# Mutating a minibinder against an L,D-transpeptidase

The starting design is a 69-residue helical minibinder that sits against strands, loops and a short helical stretch of an L,D-transpeptidase from Ramlibacter.

Starting binder: QVSLDDFPGIPKRFRPYLRFFIRRAEQREGGLSVDELFELFLDALYDNMAFFTEEDLRLFEEVFERLKQ

Target: MADWAAHAGDNAGLPFAVIDKVDGRIFMYDAQGRLQAAAPALTGAAAGDQSVPGIGERQIAAIRPEERTTPAGRFQVRMGFTPKGEDIVWVDYDNAVALHRVVTHVPQERRLQRLASKVPQDRRITYGCINVPADFYDNVVKPAFAGGGVVYILPEQRQPQELFGPGAGALAGR

The two are predicted to dock like this:
């Protein structure tokens, strides 16, 4: 995946992330496709590679469990913010999919414990957003994406080469 | 009176929150200033994980500035 992106110029000379929903991980690469860092990541609770049409226009309480997918695809990042003034990375703004520091305002979800789990299924909890450890966000993601970036979310219901083309599957973080 | 029709760039997901606080501001309920209502609007967004862009924030601020007039 990473060598393909950099060699083909698909990342447009920008740093990029690869999200592996199966293993619940994020991999950060420089513009040349060199791995810089990796961390556990929380993703959508539901298996699936597409956002339900109109999902970005719904309030969070109206998102059904089967609709809580993190979409697969190639996304150009866009800066965003929480209402408390914390920066976040928009992955798919129209479908309300962001990459951000792990949120803990619902303690019953135990998101910090889920990030520390060695069981990838424990990291399937969000409504679609990608949560990463706060130190990983601050020290790796934020500096890497300061001038822009790309996020590749790997499919989980099909092979990466079906979505991104030949060669992508060899580098899916496996 | 402030109409959200004048702000077509504001995503639909934010509009119920804005309408609620616009109505409270126009009715002058509870003696809250427009600035206090803006902070409550942001709290409501935060409680619902309704994040935004810098452009969204600029538009929200413009709405609330018109309420001061």
């Amino acid at each position: 995946m990473a060598d393909w992106a950099a060699h083909a110029g698909d990342n447009a000379g920008l740093p990029f992330a690869v999200i592996d929903k199966v293993d619940g991980r994020i991999f950060m690469y420089d513009a040349q496709g060199r791995l810089q860092a990796a961390a556990p990541a929380l993703t959508g609770a539901a298996a699936g590679d597409q956002s339900v049409p109109g999902i970005g226009e719904r309030q969070i309480a109206a998102i059904r469990p089967e609709e809580r997918t993190t979409p697969a695809g190639r996304f150009q990042v866009r800066m965003g913010f929480t209402p408390k003034g914390e920066d976040i990375v928009w992955v798919d703004y129209d479908n309300a999919v962001a990459l951000h520091r792990v949120v803990t305002h619902v303690p019953q979800e135990r998101r910090l414990q889920r990030l520390a789990s060695k069981v990838p299924q424990d990291r399937r909890i969000t409504y679609g957003c990608i949560n990463v450890p706060a130190d990983f966000y601050d020290n790796v993601v934020k500096p890497a994406f300061a001038g822009g970036g790309v996020v590749y979310i790997l499919p989980e219901q099909r092979q990466p080469q079906e979505l991104f083309g030949p060669g992508a599957g060899a580098l899916a973080g496996r | 009176q402030v109409s959200l029709d004048d702000f077509p760039g504001i995503p639909k997901r934010f509009r119920p929150y804005l309408r609620f606080f616009i109505r409270r501001a126009e009715q002058r309920e509870g003696g809250l200033s427009v600035d206090e209502l803006f902070e409550l609007f942001l709290d409501a967004l935060y409680d619902n994980m309704a994040f935004f862009t810098e452009e969204d924030l600029r538009l929200f601020e413009e709405v609330f500035e018109r309420l001061k007039q």

The binder loop carrying Phe51 and Phe52 lies along a target strand, pairing backbones with the target's Phe81. The binder's second helix covers target Pro83 and Lys84, while its first reaches target Gly56, Glu57 and Tyr93. All structures and binding effects described here are computed, and none has been measured.

Each step mutates the baseline, the best binder so far.

## 1. Position 46

The binder's Tyr46 rests against target Thr82, Pro83 and Lys84. What happens with lysine in place of Tyr46?

Predicted affinity is lower, and the starting design remains the baseline. The variant cannot be placed reliably, so its contacts are unknown. Lysine may suffer from losing the ring and bringing a positive charge near target Lys84.

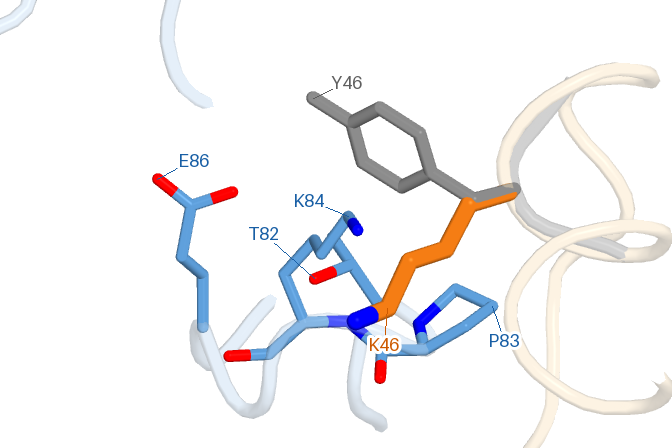
Lysine (orange) in place of binder Tyr46 (gray), overlaid on the earlier pose, with target Thr82, Pro83, Lys84 and Glu86 in blue. Here and below, any dashes link polar atoms that lie close in one sampled model; the discussion ignores those that don't recur across predictions.

## 2. Position 52

Besides its backbone pairing, the binder's Phe52 touches target Phe81, Thr82 and Pro83. How does leucine in place of Phe52 fare?

It is predicted to strengthen binding greatly and becomes the baseline. Leucine keeps the pairing, still touches target Phe81 and Pro83, and adds a backbone hydrogen bond to target Trp90. Elsewhere, binder Tyr46 bonds to target Glu86 and binder Leu57 meets target Phe81, although binder Asp43 loses its salt bridge to target Lys84. The smaller hydrophobic side chain may let the surrounding interface settle better.

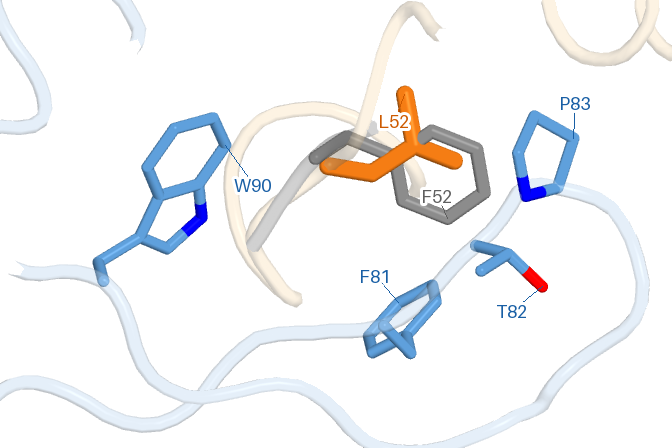
Leucine in place of binder Phe52, with target Phe81, Thr82, Pro83 and Trp90.

## 3. Positions 46 and 57

Binder Tyr46 now spans target Thr82 to Lys84 and bonds to target Glu86, while binder Leu57 touches target Phe81. What follows from threonine in place of Tyr46 and phenylalanine in place of Leu57?

The pair is predicted to destabilize the complex severely. Threonine reaches only target Lys84, and phenylalanine finds no lasting partner. Lost packing is a plausible cause, but neither mutation can be blamed alone.

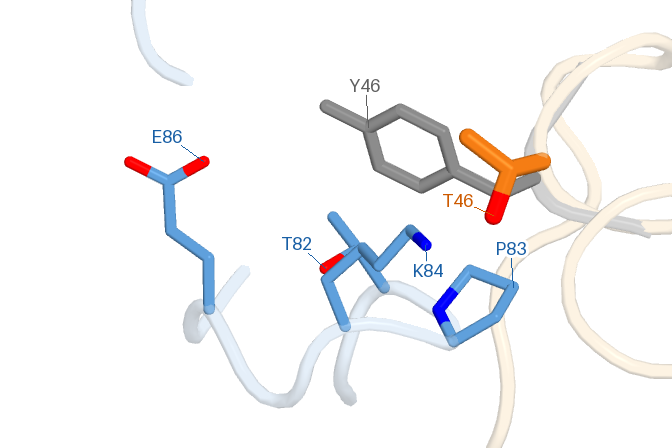
Threonine in place of binder Tyr46, with target Thr82, Pro83, Lys84 and Glu86.

## 4. Position 42

Leu42, on the binder's second helix, leans on target Pro83. What does tyrosine in place of Leu42 do?

Predicted affinity is much lower. Tyrosine still touches the proline, and binder Asp43 regains its salt bridge, so the contacts do not explain the loss. A bulky, partly polar ring may simply fit less well.

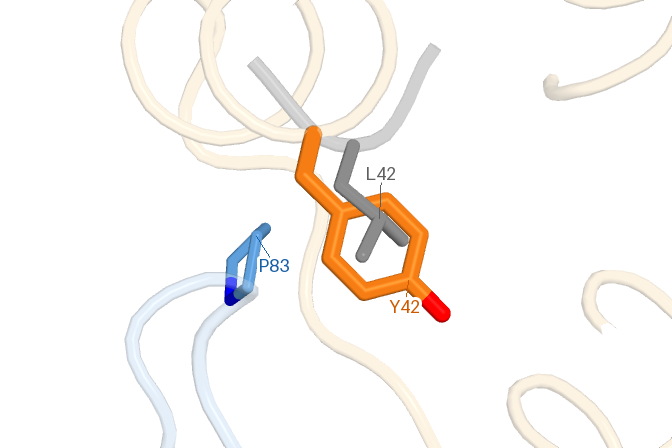
Tyrosine in place of binder Leu42, beside target Pro83.

## 5. Positions 12, 48 and 53

The binder's Lys12 touches target Glu57, its Asn48 grazes target Ile60, and its Thr53 meets target Tyr93. What comes of arginine in place of Lys12, phenylalanine in place of Asn48 and aspartate in place of Thr53?

Together they are predicted to weaken binding sharply. No dependable arrangement of the complex emerges, leaving the responsible mutation unidentified.

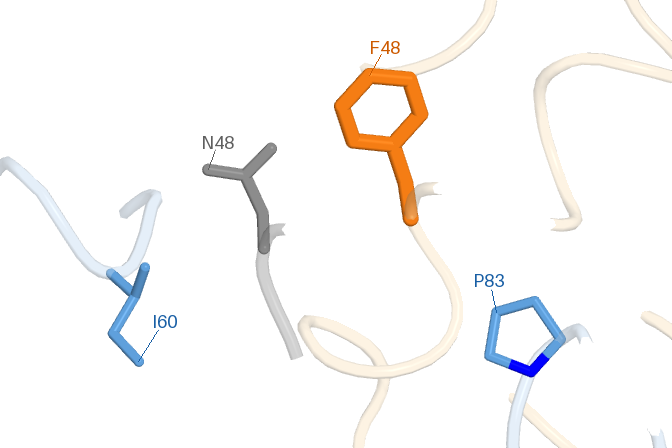
Phenylalanine in place of binder Asn48, overlaid on the earlier pose, with target Ile60 and Pro83.

## 6. Position 13

Arg13, on the binder's first helix, hydrogen-bonds to the target backbone at Gly56 and Tyr93 and lies against target Gly56 and Glu57. How does asparagine in place of Arg13 compare?

The mutation is predicted to destabilize the complex greatly. Asparagine keeps the packing but not the hydrogen bonds, and binder Leu52 loses its bond to target Trp90. Arginine's length probably lets it reach backbone oxygens that asparagine cannot.

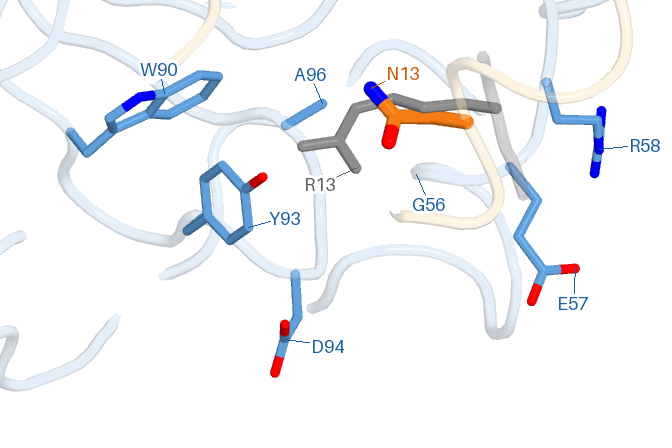
Asparagine in place of binder Arg13, with target residues including Gly56, Glu57 and Tyr93.

## 7. Positions 13, 42 and 53

Binder Arg13 bridges target Gly56 and Tyr93, while binder Leu42 and Thr53 touch target Pro83 and Tyr93, respectively. What about tyrosine in place of Arg13, methionine in place of Leu42 and tyrosine in place of Thr53?

Predicted affinity is far lower. Methionine keeps the proline contact and binder Tyr53 spreads over target Arg78, Trp90 and Tyr93, but binder Tyr13 lacks arginine's hydrogen bonds. That loss echoes step 6 and may outweigh the added packing, though the mutations are not separated.

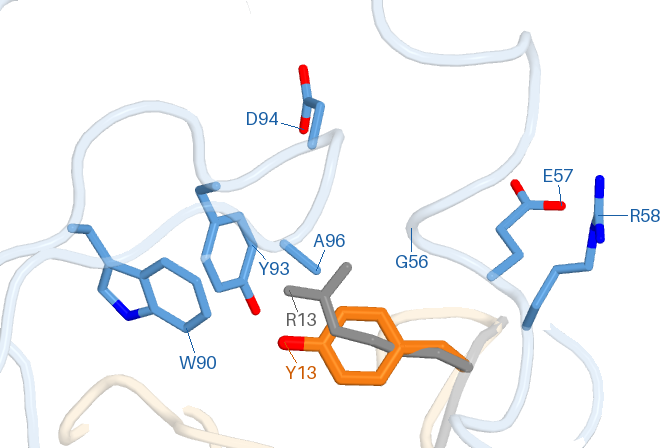
Tyrosine in place of binder Arg13, with target residues including Gly56, Glu57 and Tyr93.

## 8. Positions 14, 45 and 46

The binder's Phe14 brushes target Tyr93, its Leu45 touches target Pro83, and its Tyr46 covers target Thr82 to Lys84. What results from glutamate in place of Phe14 and methionine in place of both Leu45 and Tyr46?

This combination is predicted to weaken binding substantially. The methionines keep their predecessors' packing partners, but the bond to target Glu86 disappears and glutamate makes no persistent contact. Exchanging a hydrophobic ring for a charge might also disturb the binder's own fold.

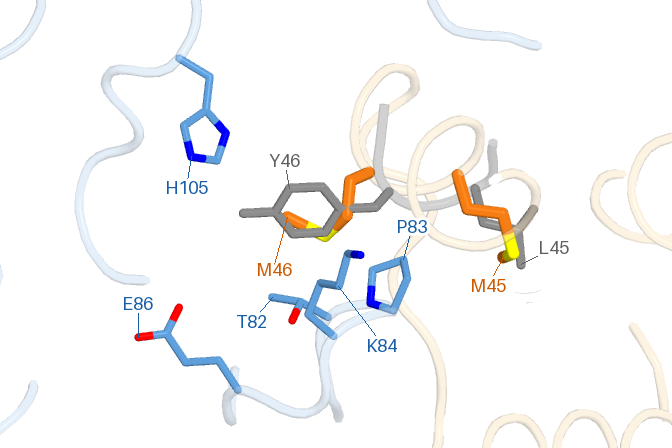
Methionines in place of binder Tyr46 and Leu45, with target Thr82, Pro83, Lys84, Glu86 and His105.

## 9. Positions 46 and 52

Binder Tyr46 lies across target Thr82 to Lys84, and binder Leu52 touches target Phe81 and Pro83. How do aspartate in place of Tyr46 and isoleucine in place of Leu52 perform?

Predicted affinity ends up much lower. Aspartate loses target Thr82 and Glu86, while isoleucine preserves the backbone bonds but leaves target Pro83. An acid near target Glu86, isoleucine's branching close to the backbone, or both could be responsible.

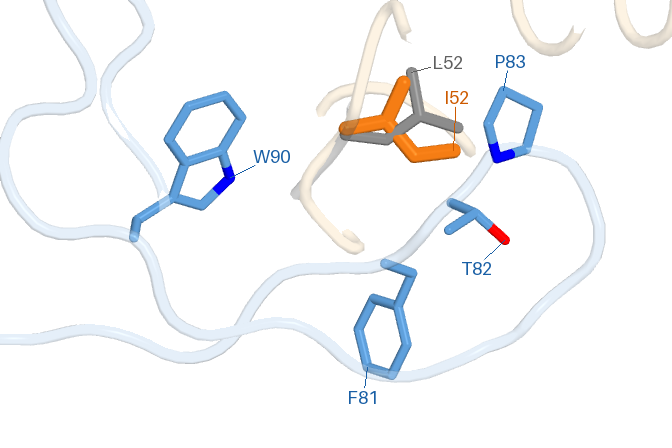
Isoleucine in place of binder Leu52, with target Phe81, Thr82, Pro83 and Trp90.

## 10. Positions 11 and 42

The binder's Pro11, in a loop, meets target Tyr93, and its Leu42 meets target Pro83. What is the effect of serine in place of Pro11 with tyrosine in place of Leu42?

They are predicted to destabilize the complex markedly, and the binder's placement is uncertain. The tyrosine was already costly in step 4; serine does not rescue it, and its own effect is unknown.

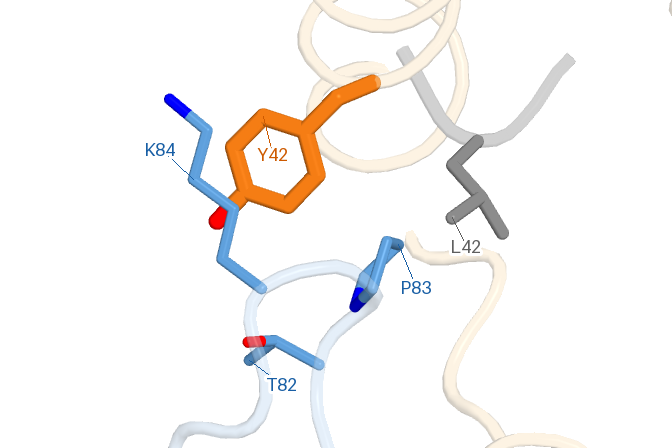
Tyrosine in place of binder Leu42, with target Thr82, Pro83 and Lys84.

## 11. Position 17

Tyr17, on the binder's first helix, rests on target Gln59. What happens with glutamine in place of Tyr17?

The change is predicted to weaken binding greatly. Glutamine has no sustained contact with the target, suggesting that the broad ring provides useful packing, and perhaps support for the helix.

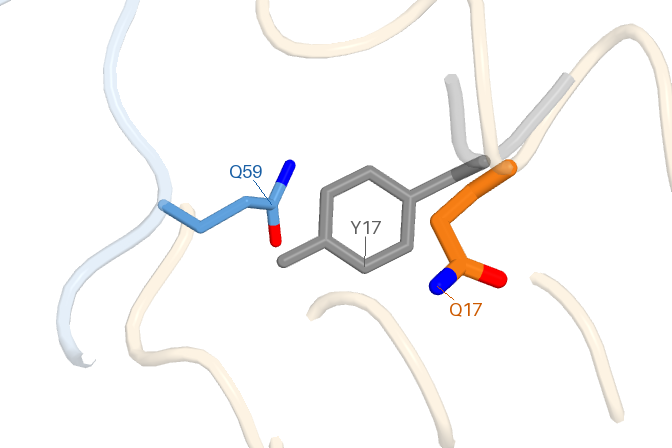
Glutamine in place of binder Tyr17, with target Gln59.

## 12. Position 52

Binder Leu52 nestles against target Phe81 and Pro83, its backbone bonded to target Phe81 and Trp90. How does glutamate in place of Leu52 fare?

Predicted affinity is far lower, and the modelled complex is too uncertain to give contacts. Burying a charge against these nonpolar rings is probably costly.

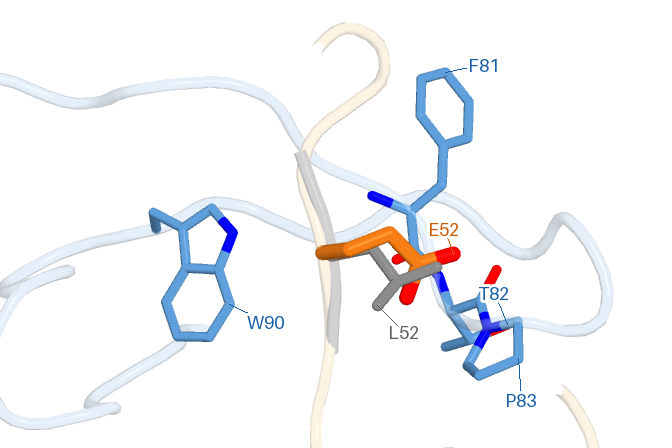
Glutamate in place of binder Leu52, with target Phe81, Thr82, Pro83 and Trp90.

## 13. Positions 53 and 54

The binder's Thr53 touches target Tyr93, and its Glu54, at the start of the third helix, touches target Phe81. What do arginine in place of Thr53 and proline in place of Glu54 bring?

The pair is predicted to stabilize the complex and joins Leu52 in the baseline. Both packing contacts persist, and arginine adds a hydrogen bond to target Tyr93. That bond may help, as may proline's stiffening of the helix start, but their shares are unresolved.

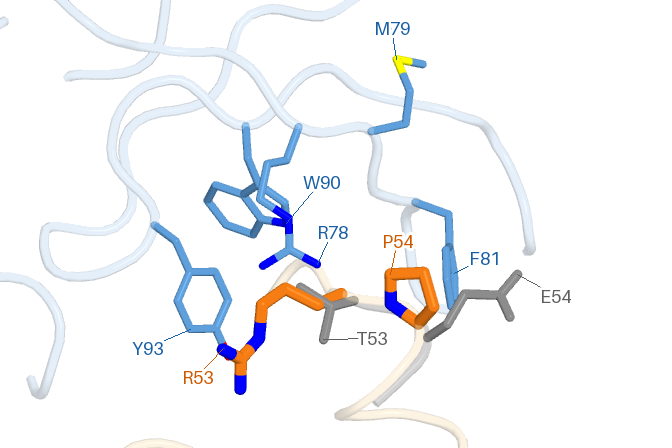
Arginine in place of binder Thr53 and proline in place of Glu54, with target residues including Phe81 and Tyr93.

## 14. Positions 44, 50 and 51

The binder's Ala44 has no regular target contact, its Ala50 skims target Pro83, and its Phe51 sits among target Thr82, Ile88, Trp90, Ala98 and His100. What follows from glutamate in place of both Ala44 and Ala50, with leucine in place of Phe51?

Predicted affinity is higher, and all three enter the baseline. Binder Glu50 touches target Ile60 and hydrogen-bonds to its backbone, leucine retains target Thr82, Ile88 and Trp90, and binder Glu44 stays unengaged. Binder Tyr46 also bonds to target His105, and binder Arg13 pairs backbones with target Glu57. The new hydrogen bonds may explain the gain, though no mutation is isolated.

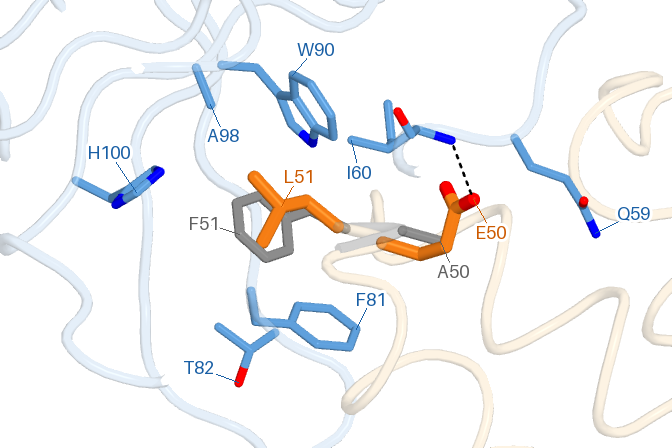
Leucine in place of binder Phe51 and glutamate in place of Ala50, with target residues including Ile60, Thr82 and Trp90.

## 15. Position 45

Leu45, on the binder's second helix, presses against target Pro83. What does phenylalanine in place of Leu45 do?

It is predicted to weaken binding severely, with no trustworthy bound structure. The rigid ring may crowd either the proline or the binder's own core.

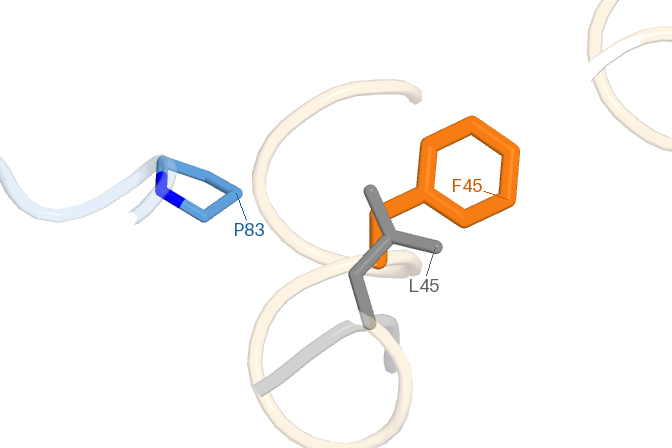
Phenylalanine in place of binder Leu45, beside target Pro83.

## 16. Position 52

Binder Leu52 still touches target Phe81 and Pro83, but its neighbors have changed. How does phenylalanine in place of Leu52 behave here?

The reversal is predicted to destabilize the complex greatly, so leucine stays. Phenylalanine keeps the backbone bonds but shifts its packing from target Phe81 to Thr82. Binder Tyr46 loses target His105, and binder Met49 moves from target Ile60 to Val103 and His105. As in step 2, side-chain size seems to affect how the wider interface seats.

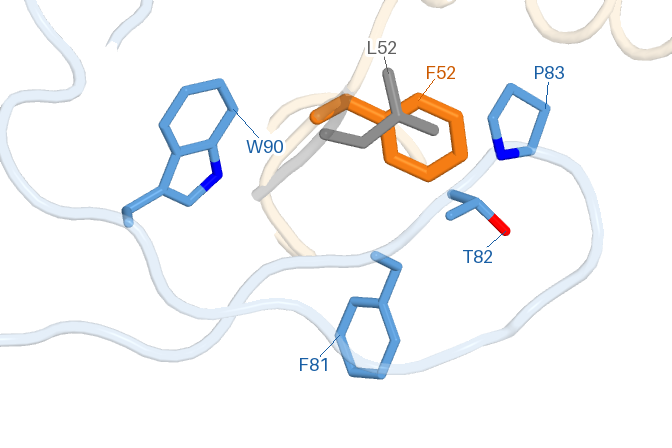
Phenylalanine in place of binder Leu52, with target Phe81, Thr82, Pro83 and Trp90.

## What this target wants

The best design comes from step 14 and carries Glu44, Glu50, Leu51, Leu52, Arg53 and Pro54. Its predicted affinity is far higher than the starting design's, and its interface is modelled with confidence.

Final binder: QVSLDDFPGIPKRFRPYLRFFIRRAEQREGGLSVDELFELFLDELYDNMELLRPEDLRLFEEVFERLKQ

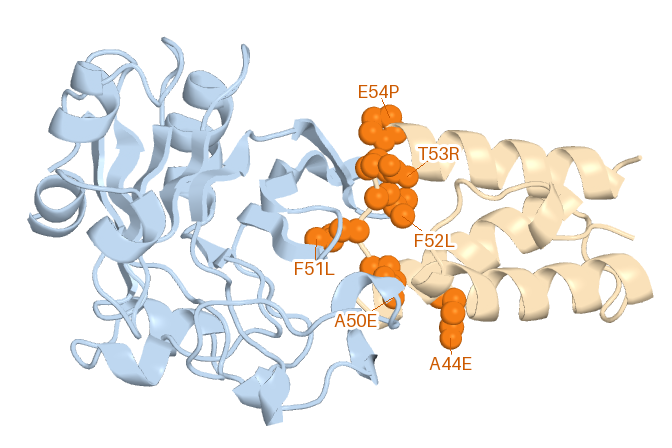
The final complex, with the target pale blue, the binder pale orange and side chains that differ from the start as orange spheres.

The predictions favor a binder loop paired with the backbone of target Phe81, with leucine at binder position 52 as the clearest preference. Around it, they favor glutamate at 50 reaching the backbone of target Ile60, a hydrophobic residue at 51 against target Ile88 and Trp90, arginine at 53 bonding to target Tyr93, and proline at 54 on target Phe81. The evidence for these neighbors comes only from grouped mutations.

On the binder's helices, the predictions favor leucines at 42 and 45 against target Pro83, tyrosine at 46 for both packing and hydrogen bonding, arginine at 13 to reach the target backbone, and tyrosine at 17 over target Gln59.

They disfavor aromatic bulk at binder positions 42, 45 and 52, negative charge at 52, lysine at 46, and smaller amides at 13 and 17. An extra contact is not enough by itself: the salt bridge from binder Asp43 to target Lys84 returns in several variants whose predicted affinity is much lower.